Q: What surface of the ATP-dependent RNA helicase HrpA, from Gammaproteobacteria, does this 66-residue minibinder cover?

Target: MNDITVEIAQKVEEILTFTHTLNQRLKGKMDFTMAFALSDIKSQLSGLVYQGFVQKSGYHRLPDLLRYLQAIDKRIDKLAQDVNRDRAAMLRVEQVQQTYQQLLVKLLKSKPIPDEVAEIRYMIEELRVSLFAQQLGTKYQVSDKRILNLIQQF

Starting binder: SEESFLAILLRIFARAEDVDLFRDALDVLLDARRKEEESGGGDEDEMSVDEIREYMEKAIEEREKQ

Predicted starting complex, target first:
């Protein structure tokens, strides 16, 4: 019989090991033109792997977290080849993140955040996969326009 | 599973950059394991949740002394 706790522990191990690999890559030689992308990646990483992330993300989300980390790895691979393309994609994500943050601030006044609004956080991570690491695939079709339209419904 | 729960925890600990992240992961995993033991799991050849916690807390303390 497969031990579900062992499977969860193995996934946590994969996530923490990959995070270590990414942190080592971020310390590597990268020139000044990459500074905005590096800052964005570090911010993203701190929102994926942090104190309490296993419980807050939930066990079923762990495979998604690993895929998002793998997408960061692919983004780093491509960064030196076309810094301007990376920056354009980063700005598209930033617009969506700002709009989402504004929605969250608005909803804190009425207290519980609906589950469908909480899920938008992971839709933004799928958007990042689509823009920076399309070869990994997304769980569903996503675009900045689709996310912005969804946010307007709240 | 072909791999023991303790072996996985030891590998996580060996690679942990951040003891606080490890402690969080340990707490969550041990809580899940305890619930399995209460559901009729318990292999007498394996360390109990309490034994594993004591072992790992000692390992953390030894690292923090260095």

A: Its first two helices cover the target's N-terminal helix and a neighboring patch of loop and helix. All structures here are predicted, and each verdict on binding is computed from them, not measured. Every trial makes replacements in the template, meaning the best binder so far.

Q: The first trial is E3→G + L29→F. Binder E3 grazes target V6 and Q10, while L29, in helix 2, rests against target I8 and A9. Is the variant predicted to bind more weakly than the template, or more strongly?

A: Much more weakly, the prediction says. No reliable placement emerges. Phenylalanine may be too bulky against the target helix, though the glycine could also contribute.

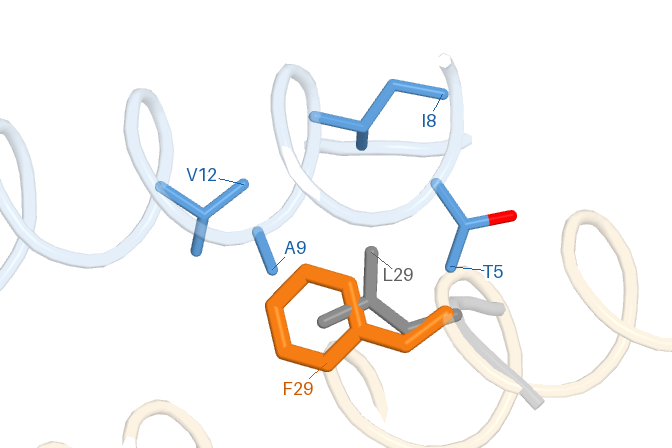
Binder L29→F near target T5, I8, A9 and V12, with the old side chain gray, the new one orange and target residues blue. Each close-up shows one of several predicted models, with close polar atoms joined by dashes; a bond that most other predictions lack is treated as absent in the text.

Q: In helix 2, D24 touches target Q51 and hydrogen-bonds to the backbone of target G52. Would weaker binding be expected from D24→F?

A: Yes, weaker binding is predicted, and the docking becomes uncertain. A phenyl ring cannot accept that hydrogen bond, which probably explains the loss.

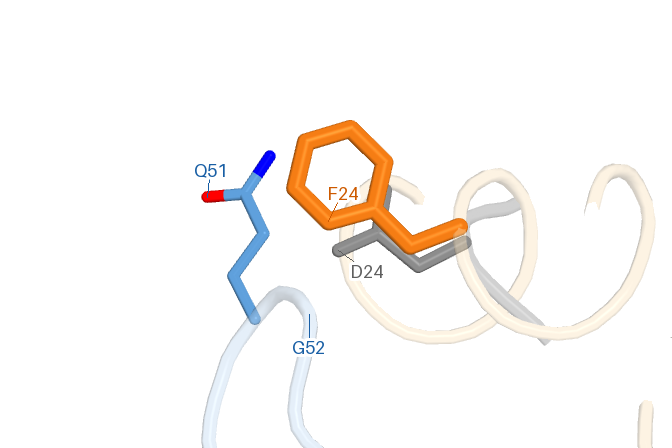
Binder D24→F beside target Q51 and G52.

Q: Quick check on E17→L + L21→R. Loop residue E17 hydrogen-bonds to target H20, and L21 in helix 2 lies against target Y50 and F53. Gain, loss, or wash?

A: A large predicted loss, with no dependable pose. Putting a charge against aromatic rings may be costly, as may removing the hydrogen bond.

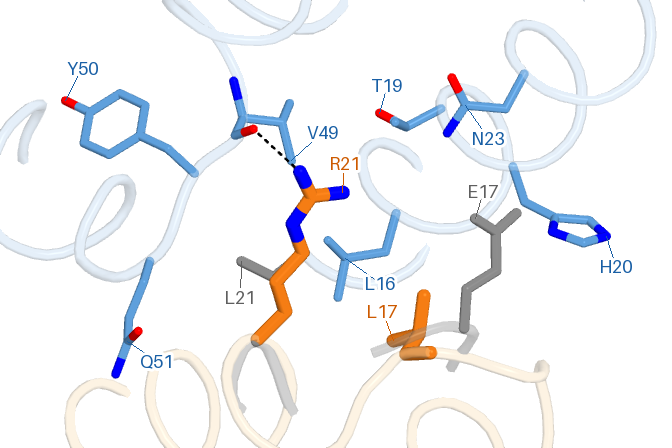
Binder E17→L + L21→R near target L16, H20, Y50 and Q51.

Q: With I12→R + D24→N, helix 1 changes where I12 meets target E13, and helix 2 where D24 holds target Q51 and G52. Is the predicted binding weaker or stronger?

A: Far weaker, as modelled. Arginine might seem suited to target E13, but no trustworthy complex supports that pairing. Either replacement could be responsible.

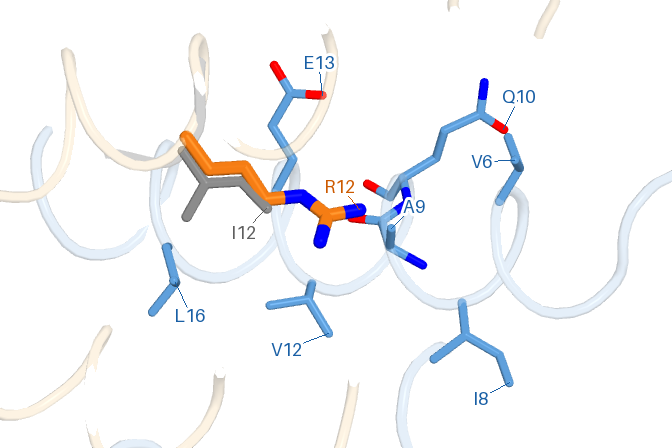
Binder I12→R, laid onto the template's pose, near target A9, V12, E13 and L16.

Q: Binder R11, in helix 1, forms a salt bridge with target E13, and binder E17 bonds to target H20. Is R11→E + E17→A expected to bind less well?

A: Yes, weaker binding is expected. The new contacts are unclear, but an acid facing target E13 plausibly turns attraction into repulsion, and alanine cannot keep the bond to H20.

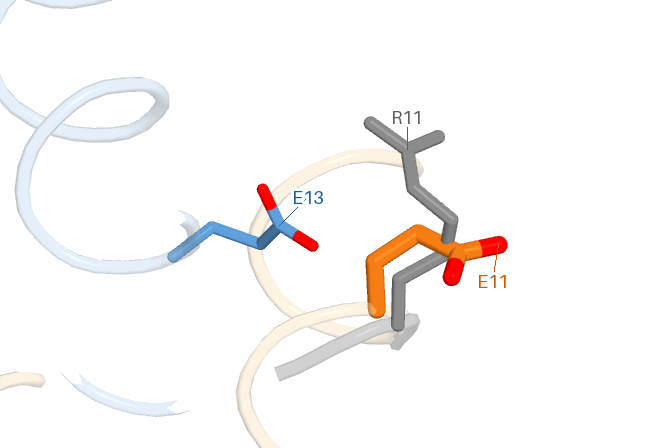
Binder R11→E beside target E13.

Q: What about E2→G + R63→I? Neither E2, in the binder's opening loop, nor R63, in helix 3, touches the target consistently. Gain, loss, or wash?

A: A computed loss, leaving the binder's position in doubt. The contacts do not explain it.

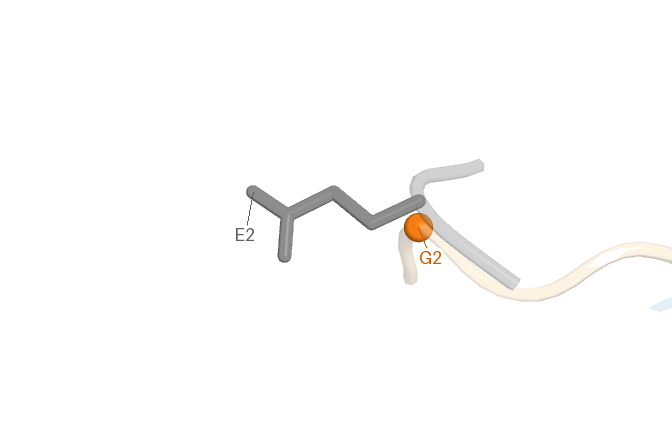
Binder E2→G, with no target residue near enough to draw.

Q: Both replacements in D20→E + E36→Q fall in helix 2, where D20 brushes target Q51 and E36 hydrogen-bonds to target T5. Would the modelled binding be weaker or stronger?

A: Stronger, by prediction, so this becomes the template. Binder Q36 hydrogen-bonds to both target D3 and T5, while E20 still only brushes Q51. Binder D24 and R33 gain hydrogen bonds to target Q51 and T5, respectively. A neutral amide probably suits the acidic D3 better than glutamate does, though neither replacement is tested alone.

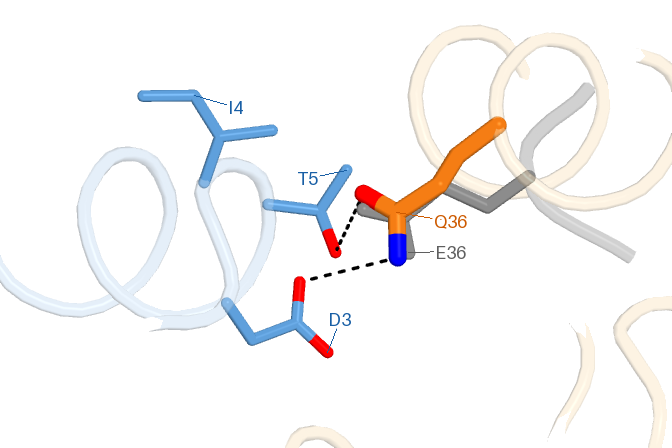
Binder E36→Q near target D3, I4 and T5.

Q: F5, in helix 1, lies across target T5, V6 and A9. Would F5→L be expected to bind less well?

A: No, better binding is expected, and L5 joins the template. Leucine keeps only the contact with target T5, and hydrogen bonds from binder D24, R33 and the V28 backbone disappear. A smaller side chain may fit more easily, but the contacts offer no clear reason for the gain.

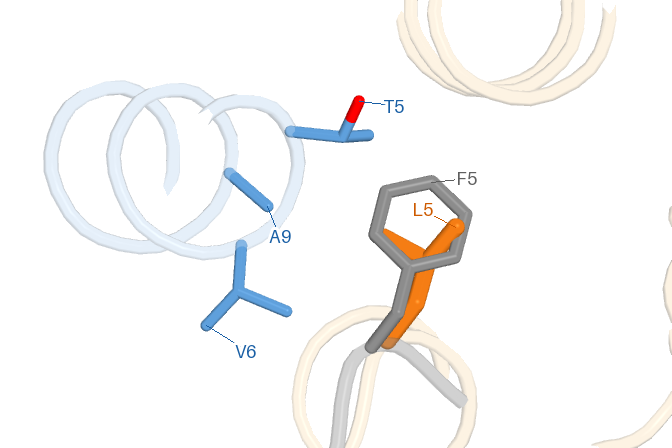
Binder F5→L near target T5, V6 and A9.

Q: Take E3→Q + R11→E, where binder E3 skims target V6 and Q10, and R11 pairs with target E13. Gain, loss, or wash?

A: A large loss is predicted. Binder Q3 skims the same residues, but E11 now puts a negative charge beside target E13. Binder L21 picks up target V49, and R33 leaves target T5. Trading a salt bridge for repulsion is the likeliest cause.

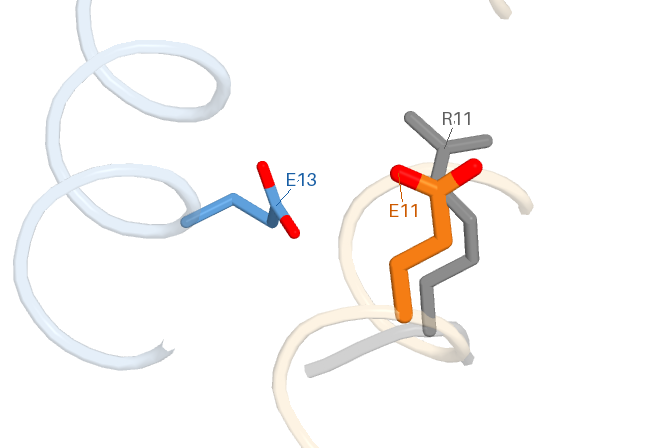
Binder R11→E next to target E13.

Q: In helix 2, L29 sits against target I8 and A9, while E37 has no lasting contact. Is L29→F + E37→R predicted to be weaker or stronger than the template?

A: Much weaker in the prediction, without a convincing pose. Crowding by phenylalanine is again a reasonable suspicion, although the charge reversal could matter too.

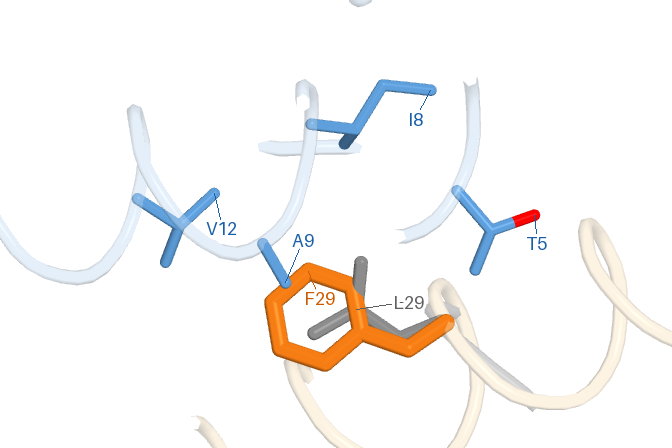
Binder L29→F among target T5, I8, A9 and V12.

Q: R11→Y + A25→Y replaces the partner of target E13 and a helix 2 alanine that just reaches target V12. Is poorer binding expected?

A: Yes, far poorer binding is predicted, and the arrangement is unresolved. Tyrosine cannot form the salt bridge, and its ring may overfill the space at binder position 25.

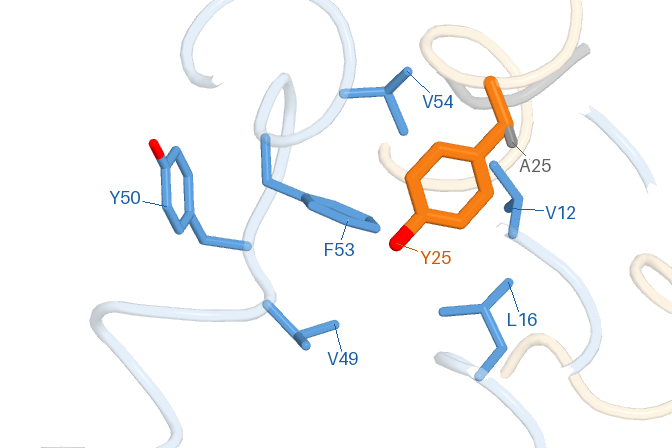
Binder A25→Y near target V12, L16, Y50 and F53.

Q: How about I8→P + L29→F? The binder's I8, in helix 1, contacts target V6, A9 and Q10, and its L29 contacts the target's I8 and A9. Gain, loss, or wash?

A: A heavy computed loss, with no settled placement. Proline tends to disrupt helices, which may compound any crowding from phenylalanine.

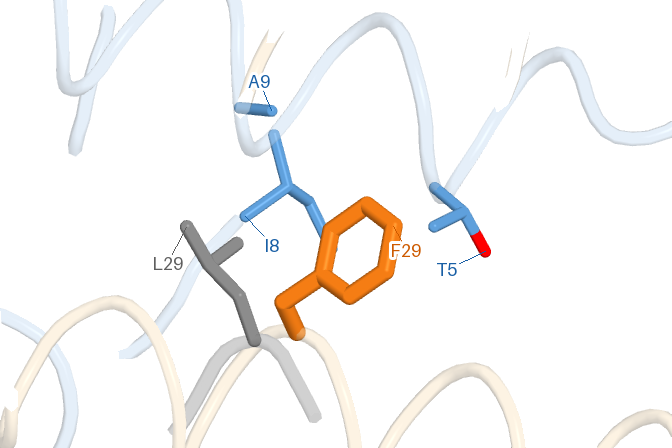
Binder L29→F beside target T5, I8 and A9.

Q: Binder L5 touches target T5, and binder Q36 hydrogen-bonds to target D3 and T5. Would L5→I + Q36→N be expected to weaken binding or strengthen it?

A: It is predicted to weaken it greatly, conservative as the pair looks. There is no reliable structure to inspect, but asparagine may be too short for those bonds, and isoleucine's branching near the backbone may fit poorly.

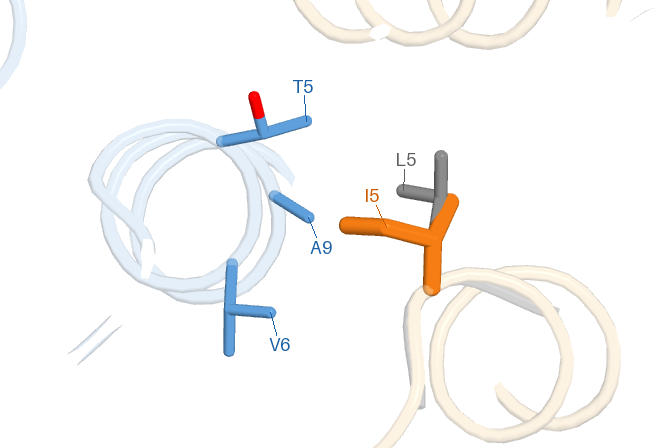
Binder L5→I near target T5, V6 and A9.

Q: For I8→V + A25→L, binder I8 lies on target V6, A9 and Q10, and A25 hardly reaches target V12. Would weaker binding be expected?

A: No, much better binding is predicted, and both replacements enter the template. Binder L25 now nestles against target V12, while V8 keeps target A9 and Q10. Binder D24 regains its bond to target Q51, although E17 loses its bond to target H20 and L21 leaves target F53. Leucine plausibly fills a hydrophobic gap that tyrosine would overfill, but valine may share the credit.

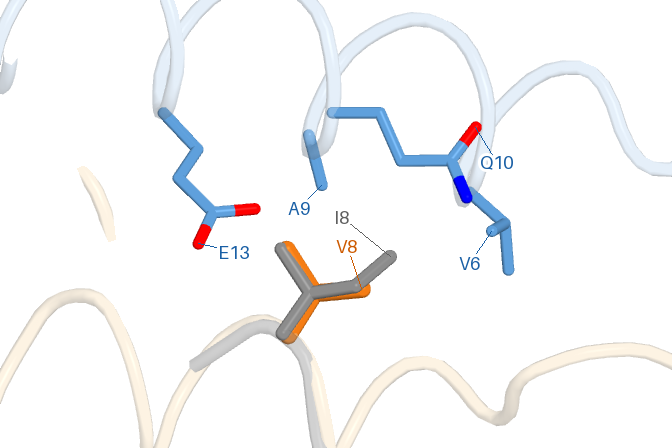
Binder I8→V near target V6, A9, Q10 and E13.

Q: Quick check on A16→H + L30→A, in a binder loop and helix 2, where neither residue steadily meets the target. Gain, loss, or wash?

A: A large modelled loss. Binder H16 reaches target L16, A30 stays out of contact, and other additions include a salt bridge from binder R15 to target E13. However, binder D24 loses target Q51, and L29 loses target A9. The binder may shift at the expense of more valuable contacts.

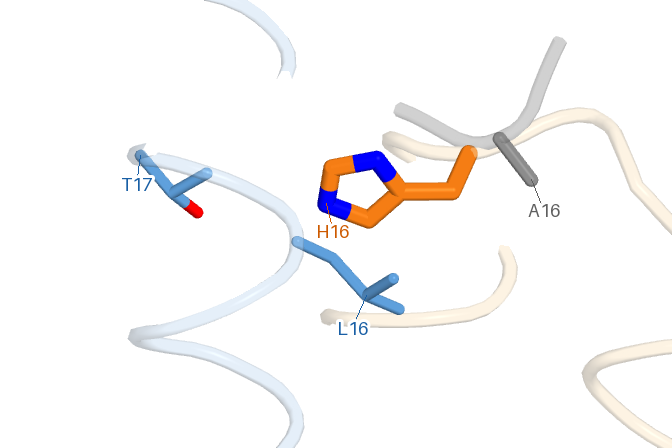
Binder A16→H beside target L16 and T17.

Q: Binder L21 rests on target Y50 and Q51, while D24 hydrogen-bonds to target Q51 and the G52 backbone. Is L21→Y + D24→Y predicted to bind more weakly or more strongly?

A: Far more weakly, by prediction, with no credible docking. Two large rings probably crowd this target loop while giving up the aspartate's bonds.

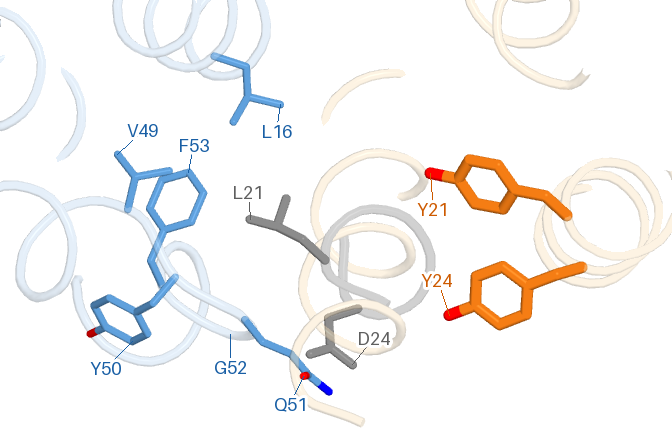
Binder L21→Y + D24→Y, laid onto the template's pose, near target Y50, Q51, G52 and F53.

Q: Which design comes out best overall?

A: The one carrying F5→L + I8→V + D20→E + A25→L + E36→Q. It is predicted to bind far better than the start, with a confidently modelled interface.

Final binder: SEESLLAVLLRIFARAEDVELFRDLLDVLLDARRKQEESGGGDEDEMSVDEIREYMEKAIEEREKQ

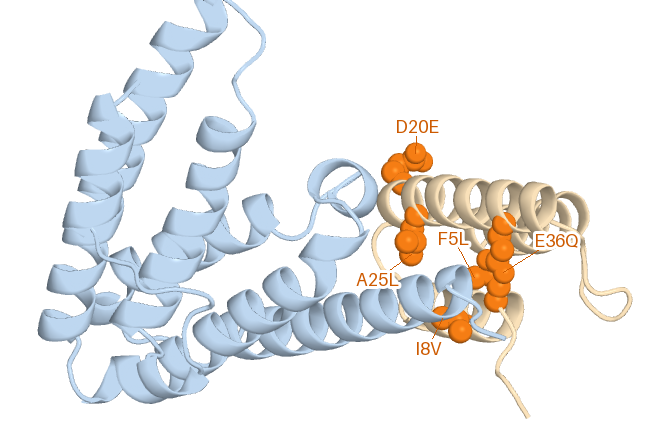
The final complex, with the target pale blue, the binder pale orange and side chains that differ from the start as orange spheres.

Q: So what does this target want from a binder?

A: The predictions favor a core of moderately sized aliphatic side chains. Binder L5, V8, I12, L25 and L29 cover the target helix from T5 to E13, while binder L21 meets target Y50 and Q51, and V28 meets target V54, Q55 and Y59.

Around that core, they favor matched polar partners: a positive R11 for target E13, a compact hydrogen-bonding D24 for target Q51 and G52, and a neutral Q36 long enough to reach target D3 and T5.

They disfavor an acid at binder position 11, and phenylalanine at 5 or 24. Designs with aromatics at 21, 25 or 29, arginine at 12 or 21, or proline at 8 also fare badly, though that evidence comes from paired replacements. Fit appears to matter more than simply adding contacts.